Sequence edits in a minibinder against fungal sorting nexin-3

The target is a fungal sorting nexin-3, a PX-domain protein involved in endosomal sorting. The site comprises an exposed strand edge, the loop that follows it and a neighboring helical surface. All structures and binding outcomes described here come from computation, not from experiment.

Target sequence: MYTDYEVMCKTNIPAFKLRHSIVRRRYSDFEAFRDILERESTRVNIPSLPGKVFTNRFSDEVIESRREGLERFVTIVAGHPLLQTGSKVLCAFLQDPAWDKSQWL

Starting sequence of the 82-residue binder: NEEEEDALSLAKKSPHSLYVDLAKHPIDNQATFIRNFLIKKREEGGGGEPVLSEEDKRILAALIRNLIEMIKQQLEEEAQQQ

The predicted pose of the binder on its target:
């Protein structure tokens, strides 16, 4: 069972092709994205993702904490000026509905 | 107008929706980052003038170009809005 996250982006930053976008990403896509960012970015400390949830119990607090952690992660990296100017994967992950991690590894 | 905000608020309440708003203060954020970058380089050099490697100069130039593009975009938007 895979949880899809709806990533809704609003931006006027020139690095992003779309001012408004919605894409769907799985947690494993965030893992791949973070790994690619870390390899692309030698001068930026890429934040950690929220931890994996291994239990079948999904309390509202756990679900919200994970959502908030992913939202914080994406907001930090997408708003980071060095990633905006230096990362090739950032815009695609946020806005390209055809993004696939196998194309970037 | 109020319905647009309600729809956006409902999206934020979804347990699997991430809202990434990068349109708030992008020029100020970029300018603050550049300022902090130079302050850090000044501290690394023991105060006084910033000490910039060649890589630092390339990074700074890229940051400044990005800021200029953000300003150009804002001025273009303001001209279209009258």
């Amino acid at each position: 069972m895979y949880t899809d996250y709806e990533v809704m982006c609003k931006t006027n930053i020139p690095a992003f092709k779309l001012r408004h976008s919605i894409v769907r990403r799985r947690y494993s896509d965030f893992e791949a994205f973070r790994d690619i960012l870390e390899r692309e970015s030698t001068r930026v400390n890429i934040p950690s993702l929220p931890g994996k949830v291994f239990t079948n119990r999904f309390s509202d607090e756990v679900i919200e904490s994970r959502r908030e952690g992913l939202e914080r992660f994406v907001t930090i990296v997408a708003g980071h000026p060095l990633l905006q100017t230096g990362s090739k994967v950032l815009c695609a992950f946020l806005q390209d509905p055809a993004w696939d991690k196998s194309q970037w590894l | 107008n109020e319905e647009e905000e309600d729809a956006l608020s409902l999206a934020k309440k979804s347990p699997h929706s991430l809202y990434v708003d990068l349109a708030k203060h992008p020029i100020d954020n970029q300018a603050t980052f550049i300022r902090n970058f130079l302050i850090k380089k000044r501290e690394e050099g023991g105060g006084g003038e910033p000490v910039l490697s060649e890589e630092d100069k390339r990074i700074l130039a890229a940051l400044i170009r990005n800021l200029i593009e953000m300003i150009k975009q804002q001025l273009e938007e303001e001209a279209q809005q009258q």

In the starting model, the binder's strand (residues 17 to 21) and its flanking loops form backbone hydrogen bonds with target Glu6, Met8 and Lys10. The binder's second and third helices lie against the target around Pro81 and Leu82, and the third also reaches target Pro14 and Arg43. Each mutant is made from, and compared with, the best design so far, called the parent. All edits are in the binder.

1. V20F, D21E and F33H together lower predicted affinity. In the parent, binder Val20 rests against target Val74, binder Asp21 grazes target Lys10, and binder Phe33 covers target His80, Pro81 and Leu82. The mutant cannot be placed reliably on the target. Crowding at strand position 20 or a more polar ring on the second helix could be responsible, but the edits are not separated.

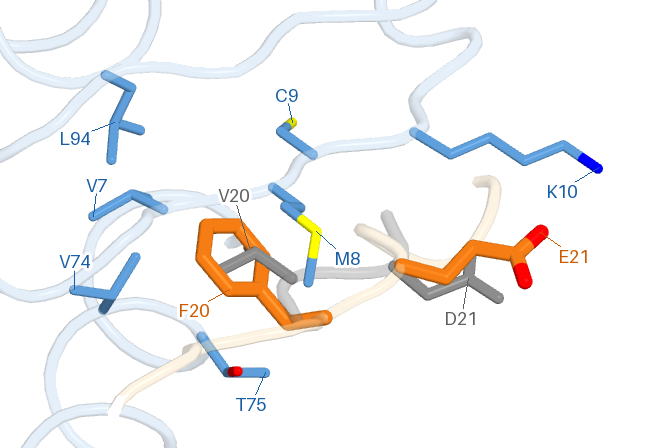
V20F and D21E near target Lys10 and Val74, with old side chains in gray, new ones in orange and target residues in blue. Dashes in these pictures mark polar contacts in a single prediction; a bond that most other predictions lack is treated as absent in the text.

2. V20L leaves predicted affinity essentially unchanged and is not kept. Binder Leu20 preserves the strand hydrogen bonds and the contact with target Val74, and also reaches target Leu94. However, binder Leu22 loses target Ile13 and binder Ala23 loses target Lys10, which may offset the gain.

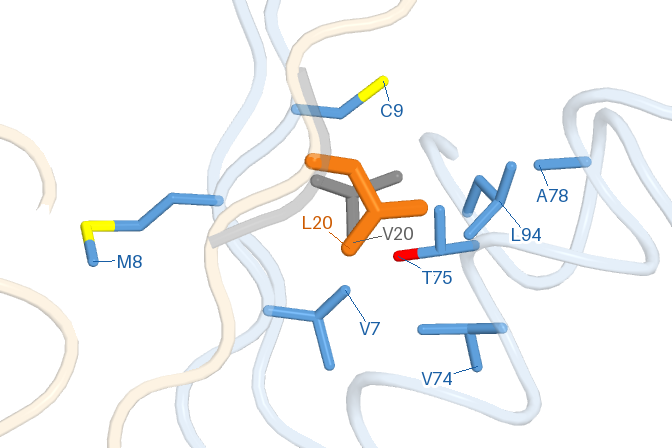
V20L with target Val74, Ala78 and Leu94.

3. With A23T, predicted affinity rises, and the mutant becomes the parent. Ala23, in the loop after the binder's strand, contacts only target Lys10, whereas threonine extends to target Thr11 and Asn12. Its branched, partly polar side chain probably fits this polar stretch more fully than a methyl group does.

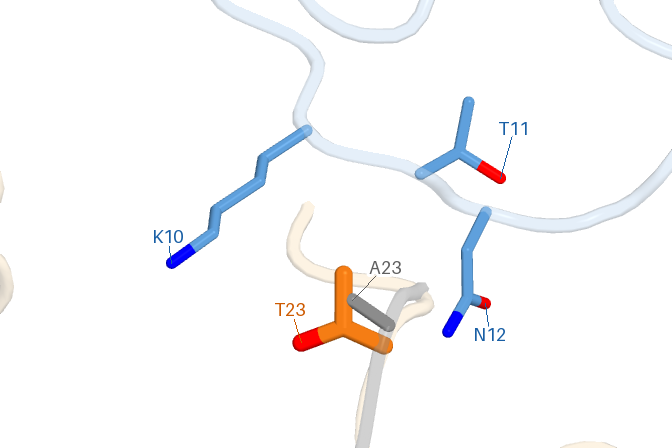
A23T beside target Lys10, Thr11 and Asn12.

4. L18I, D21E and L22F make predicted affinity fall sharply. The parent's Leu18 sits in a pocket lined by target Tyr5, Val7, Phe30, Arg67, Leu70 and Glu71, while its Leu22 lies against target Thr11, Phe16 and Ala78. Both also hydrogen-bond to the target's strand. The mutant's position is too uncertain to assign contacts. Branching near the backbone at 18 or a bulky ring at 22 may disturb the strand pairing.

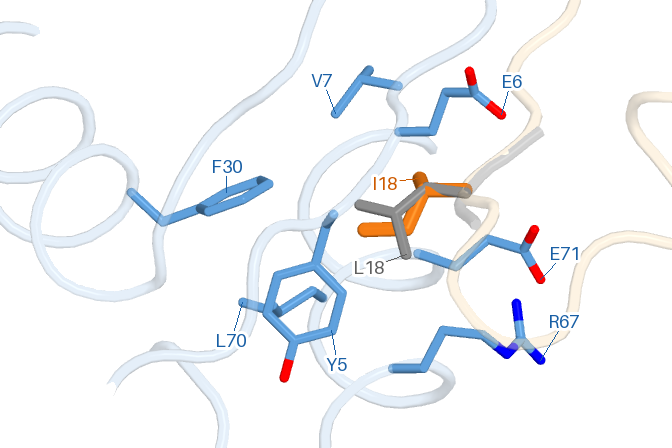
L18I among target Tyr5, Val7, Phe30 and Leu70.

5. Y19E, D21G and L63F bring a large fall in predicted affinity. In the parent, Tyr19 lies over target Met8, and Leu63 of the third helix meets target Pro81 and Leu82. No dependable complex emerges for the mutant. A charge beside methionine, a flexible glycine in the strand and extra bulk on the helix are all plausible causes.

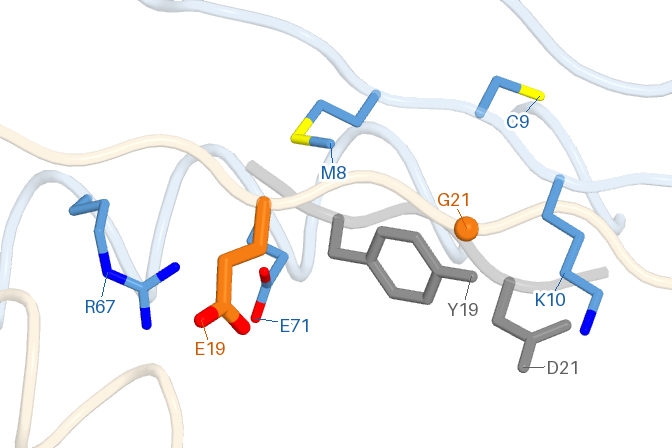
Y19E and D21G, overlaid on the parent's pose, with target Met8, Lys10 and Glu71.

6. E4D, S17G and N66T raise predicted affinity and are carried forward. Binder Gly17 gives up serine's hydrogen bond to target Glu6 but keeps the backbone bond to target Arg67. Asp4, on the binder's first helix, brushes target Lys10 and His20, where glutamate had no lasting contact. Binder Thr66 touches target Thr85 more lightly than asparagine did, and binder Gln30 loosens from target Pro81. These changes, mostly losses, do not explain the gain.

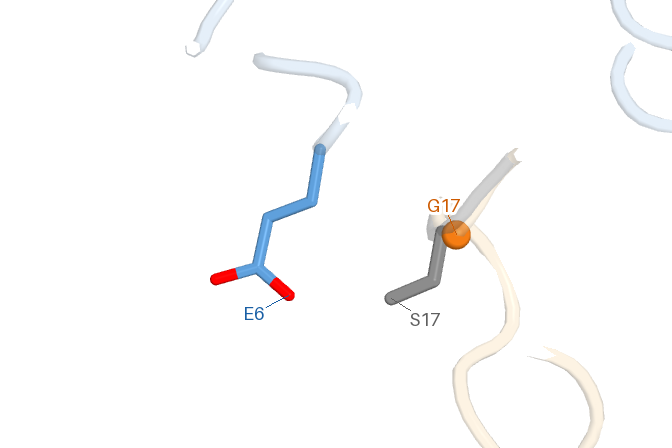
S17G next to target Glu6.

7. With V20Y, predicted affinity falls steeply. Binder Val20 pairs with target Met8 and Lys10 and points toward target Val74, but the tyrosine mutant has no trustworthy placement. Since leucine is tolerated here and the phenylalanine-containing mutant also loses ground, the space probably accepts aliphatic side chains but not an aromatic ring.

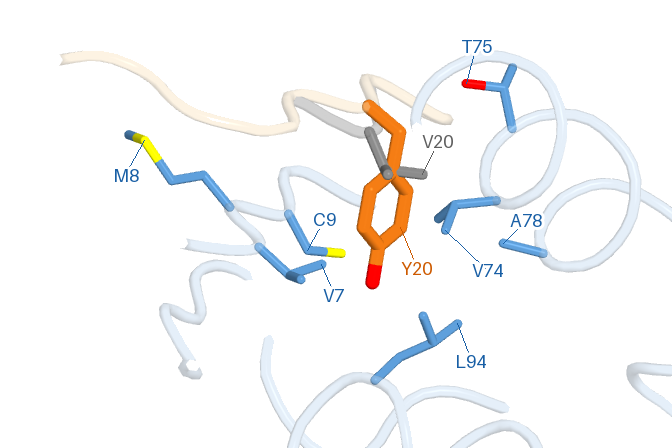
V20Y with target Val7, Val74 and Leu94.

8. E43K has no appreciable effect on predicted affinity, and the parent stays. Neither glutamate nor lysine at this second-helix position makes sustained contact with the target, which likely explains why the charge reversal is tolerated.

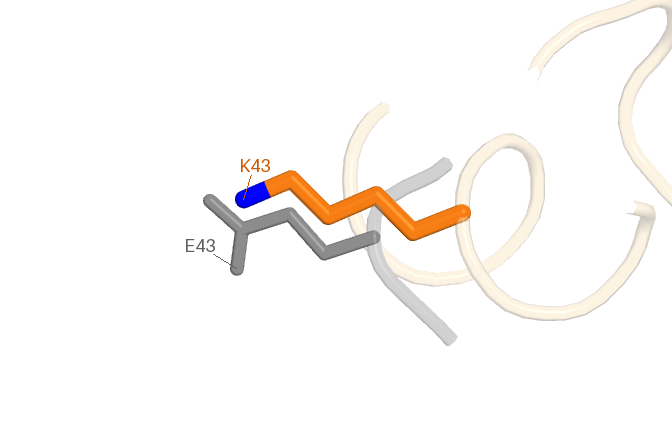
E43K, with no target residue near enough to draw.

9. Predicted affinity holds level with Q73I, which is not kept. Gln73, on the binder's third helix, hydrogen-bonds to the backbone of target Asn12. Isoleucine cannot do so and only skims target Asn12, Pro14 and Arg19, suggesting that this bond contributes little.

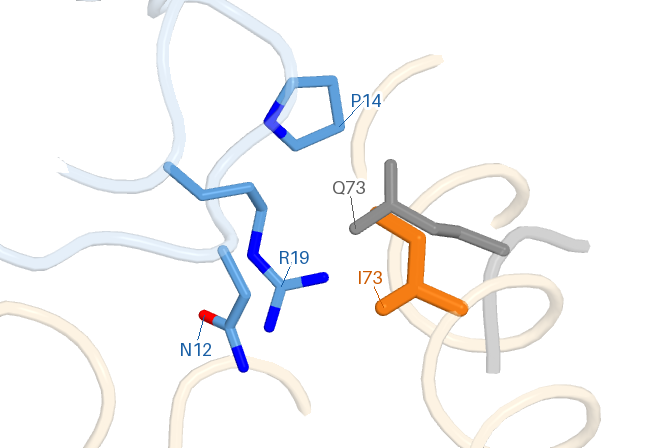
Q73I near target Asn12, Pro14 and Arg19.

10. Q30M produces a rise in predicted affinity and is carried forward. Gln30, on the binder's second helix, has only marginal contact with target Pro81 and Gln84, whereas methionine settles against Pro81. A flexible nonpolar chain probably suits the proline ring better than an amide does. Elsewhere, binder Leu63 gains target Thr85 and binder Leu22 loses target Ile13.

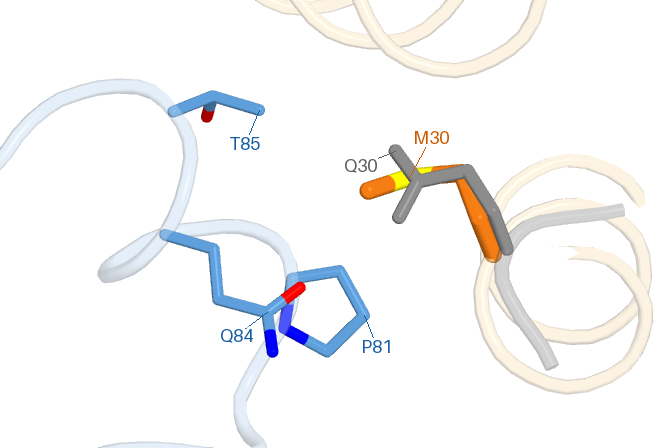
Q30M with target Pro81, Gln84 and Thr85.

11. With A7L, L8E and P26S, predicted affinity rises, giving a new parent. Binder Leu7 reaches from the first helix onto target Met8 and Ile22, where alanine scarcely met Met8. Ser26, on the binder's second helix, hydrogen-bonds to target Asn12, which proline only grazed. Position 8 has no steady contact either way. The new nonpolar packing and hydrogen bond may outweigh the loss of the bond from binder Gln73 to target Asn12 and the salt bridge from binder Glu77 to target Arg19, but no single edit can be credited.

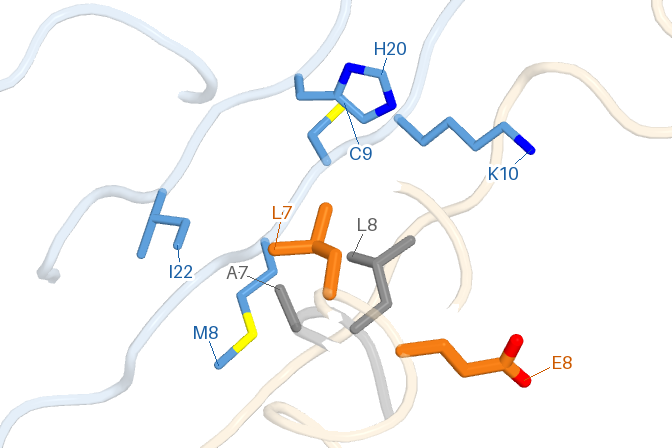
A7L and L8E near target Met8, His20 and Ile22.

12. G17S, L18G and L63A cause a steep fall in predicted affinity. Binder Gly18 retains the backbone bonds to target Glu6 and Met8 but vacates leucine's pocket, and binder Ala63 no longer reaches target Pro81 or Leu82. The binder shifts, and its Ser17 makes new hydrogen bonds with target Glu6 and Glu71. Hydrogen bonding apparently cannot replace the lost nonpolar packing, though each edit's share is unknown.

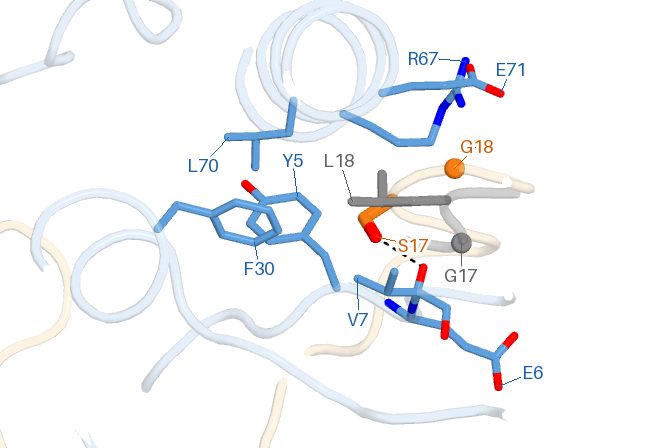
L18G and G17S with target Tyr5, Glu6, Phe30 and Glu71.

13. Predicted affinity falls with L10M, A11T and F33S. Binder Ser33 keeps target Pro81 but loses target His80 and Leu82, which the phenyl ring covered. Binder residues 10 and 11 leave target Met8 for the target's N-terminal residues, while binder Glu3 and Asp4 lose contacts with target His20 and Lys10, respectively. Either the missing ring or the rearranged first helix could account for the result.

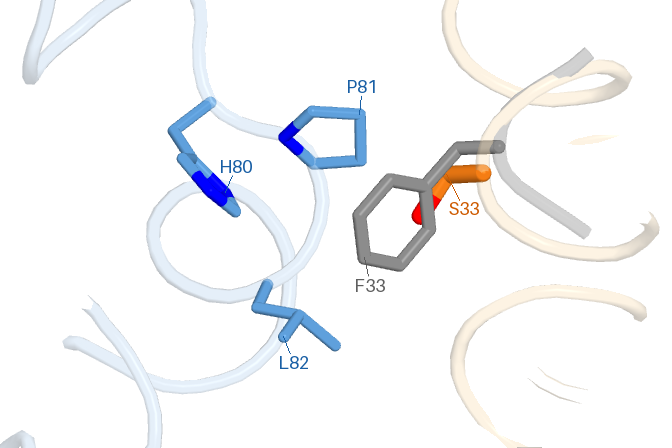
F33S beside target His80, Pro81 and Leu82.

14. D4E leaves predicted affinity about where it was and is not adopted. In the current parent, Asp4 forms a salt bridge with target Lys10 and a hydrogen bond with target His20. Glutamate keeps the bridge but not the hydrogen bond, and binder Glu77 regains target Arg19. Either acidic side chain seems adequate.

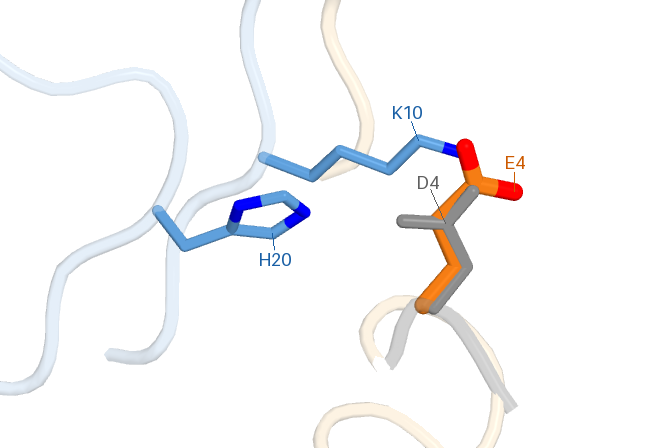
D4E with target Lys10 and His20.

15. With E3Y, D4N and Q73N, predicted affinity hardly moves, so the parent stands. Binder Tyr3 trades a hydrogen bond to target His20 for added packing against target Ile22. Binder Asn4 touches His20 but lacks the salt bridge to target Lys10, and the shorter binder Asn73 loses the hydrogen bond that glutamine now makes to target Arg19. These polar links may be worth little, or the tyrosine may compensate for them.

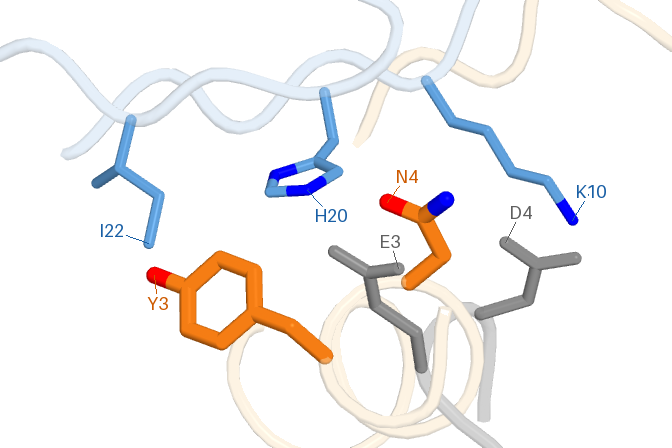
D4N and E3Y near target Lys10, His20 and Ile22.

16. M70Q lowers predicted affinity. Met70, on the binder's third helix, lies against target Pro14, whereas glutamine makes only glancing contact with that loop. Contacts regained by binder Leu22 with target Ile13 and by binder Glu77 with target Arg19 do not make up the difference. As at position 30, a target proline appears to favor methionine over glutamine.

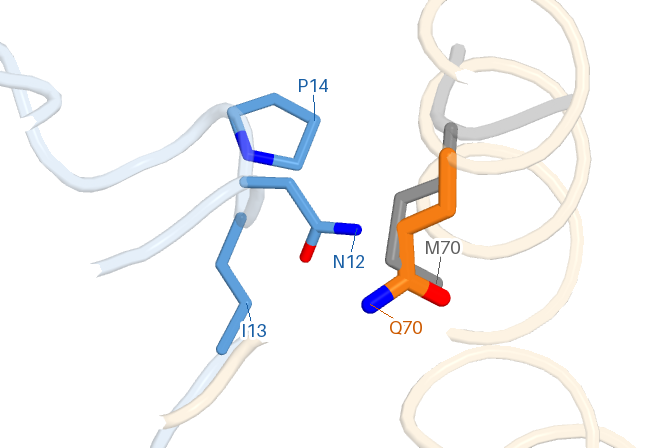
M70Q beside target Asn12, Ile13 and Pro14.

The best design overall is mutant 11, which carries E4D, A7L, L8E, S17G, A23T, P26S, Q30M and N66T. Its predicted affinity is far above that of the starting design, and its interface is modelled with confidence.

Final sequence: NEEDEDLESLAKKSPHGLYVDLTKHSIDNMATFIRNFLIKKREEGGGGEPVLSEEDKRILAALIRTLIEMIKQQLEEEAQQQ

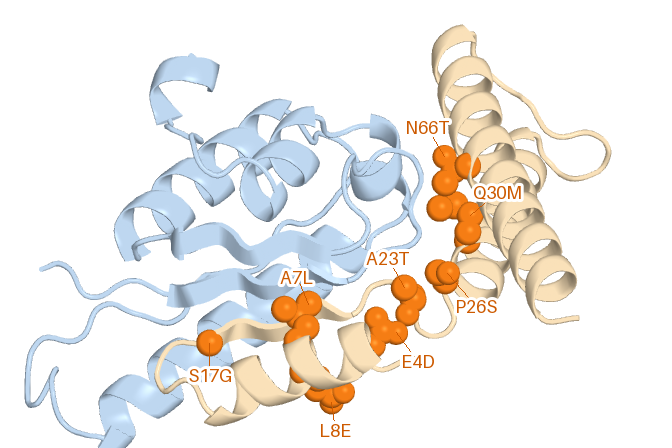
The final complex, with the target in pale blue, the binder in pale orange and side chains that differ from the start as orange spheres.

The predictions favor a binder that pairs a strand with target Glu6, Met8 and Lys10 and anchors it with aliphatic side chains. These are Leu18 in the pocket around target Phe30, valine or leucine at 20 against target Val74, and Leu22 near target Phe16. On the binder's helices, they favor nonpolar cover for the target's prolines: Met30, Phe33 and Leu63 around Pro81, and Met70 on Pro14. Small polar binder residues, Thr23 and possibly Ser26, suit the loop at target Asn12, while binder Leu7 and Tyr19 cover target Met8. Single edits support the preferences at 20, 23, 30 and 70, and the rest are inferred from combined edits.

Binder positions 3, 4, 43 and 73 tolerate the substitutions tried. The predictions argue against an aromatic ring at 20, glutamine in place of methionine beside the prolines and, less certainly, any shrinking or reshaping of the nonpolar side chains at 18, 22, 33 and 63.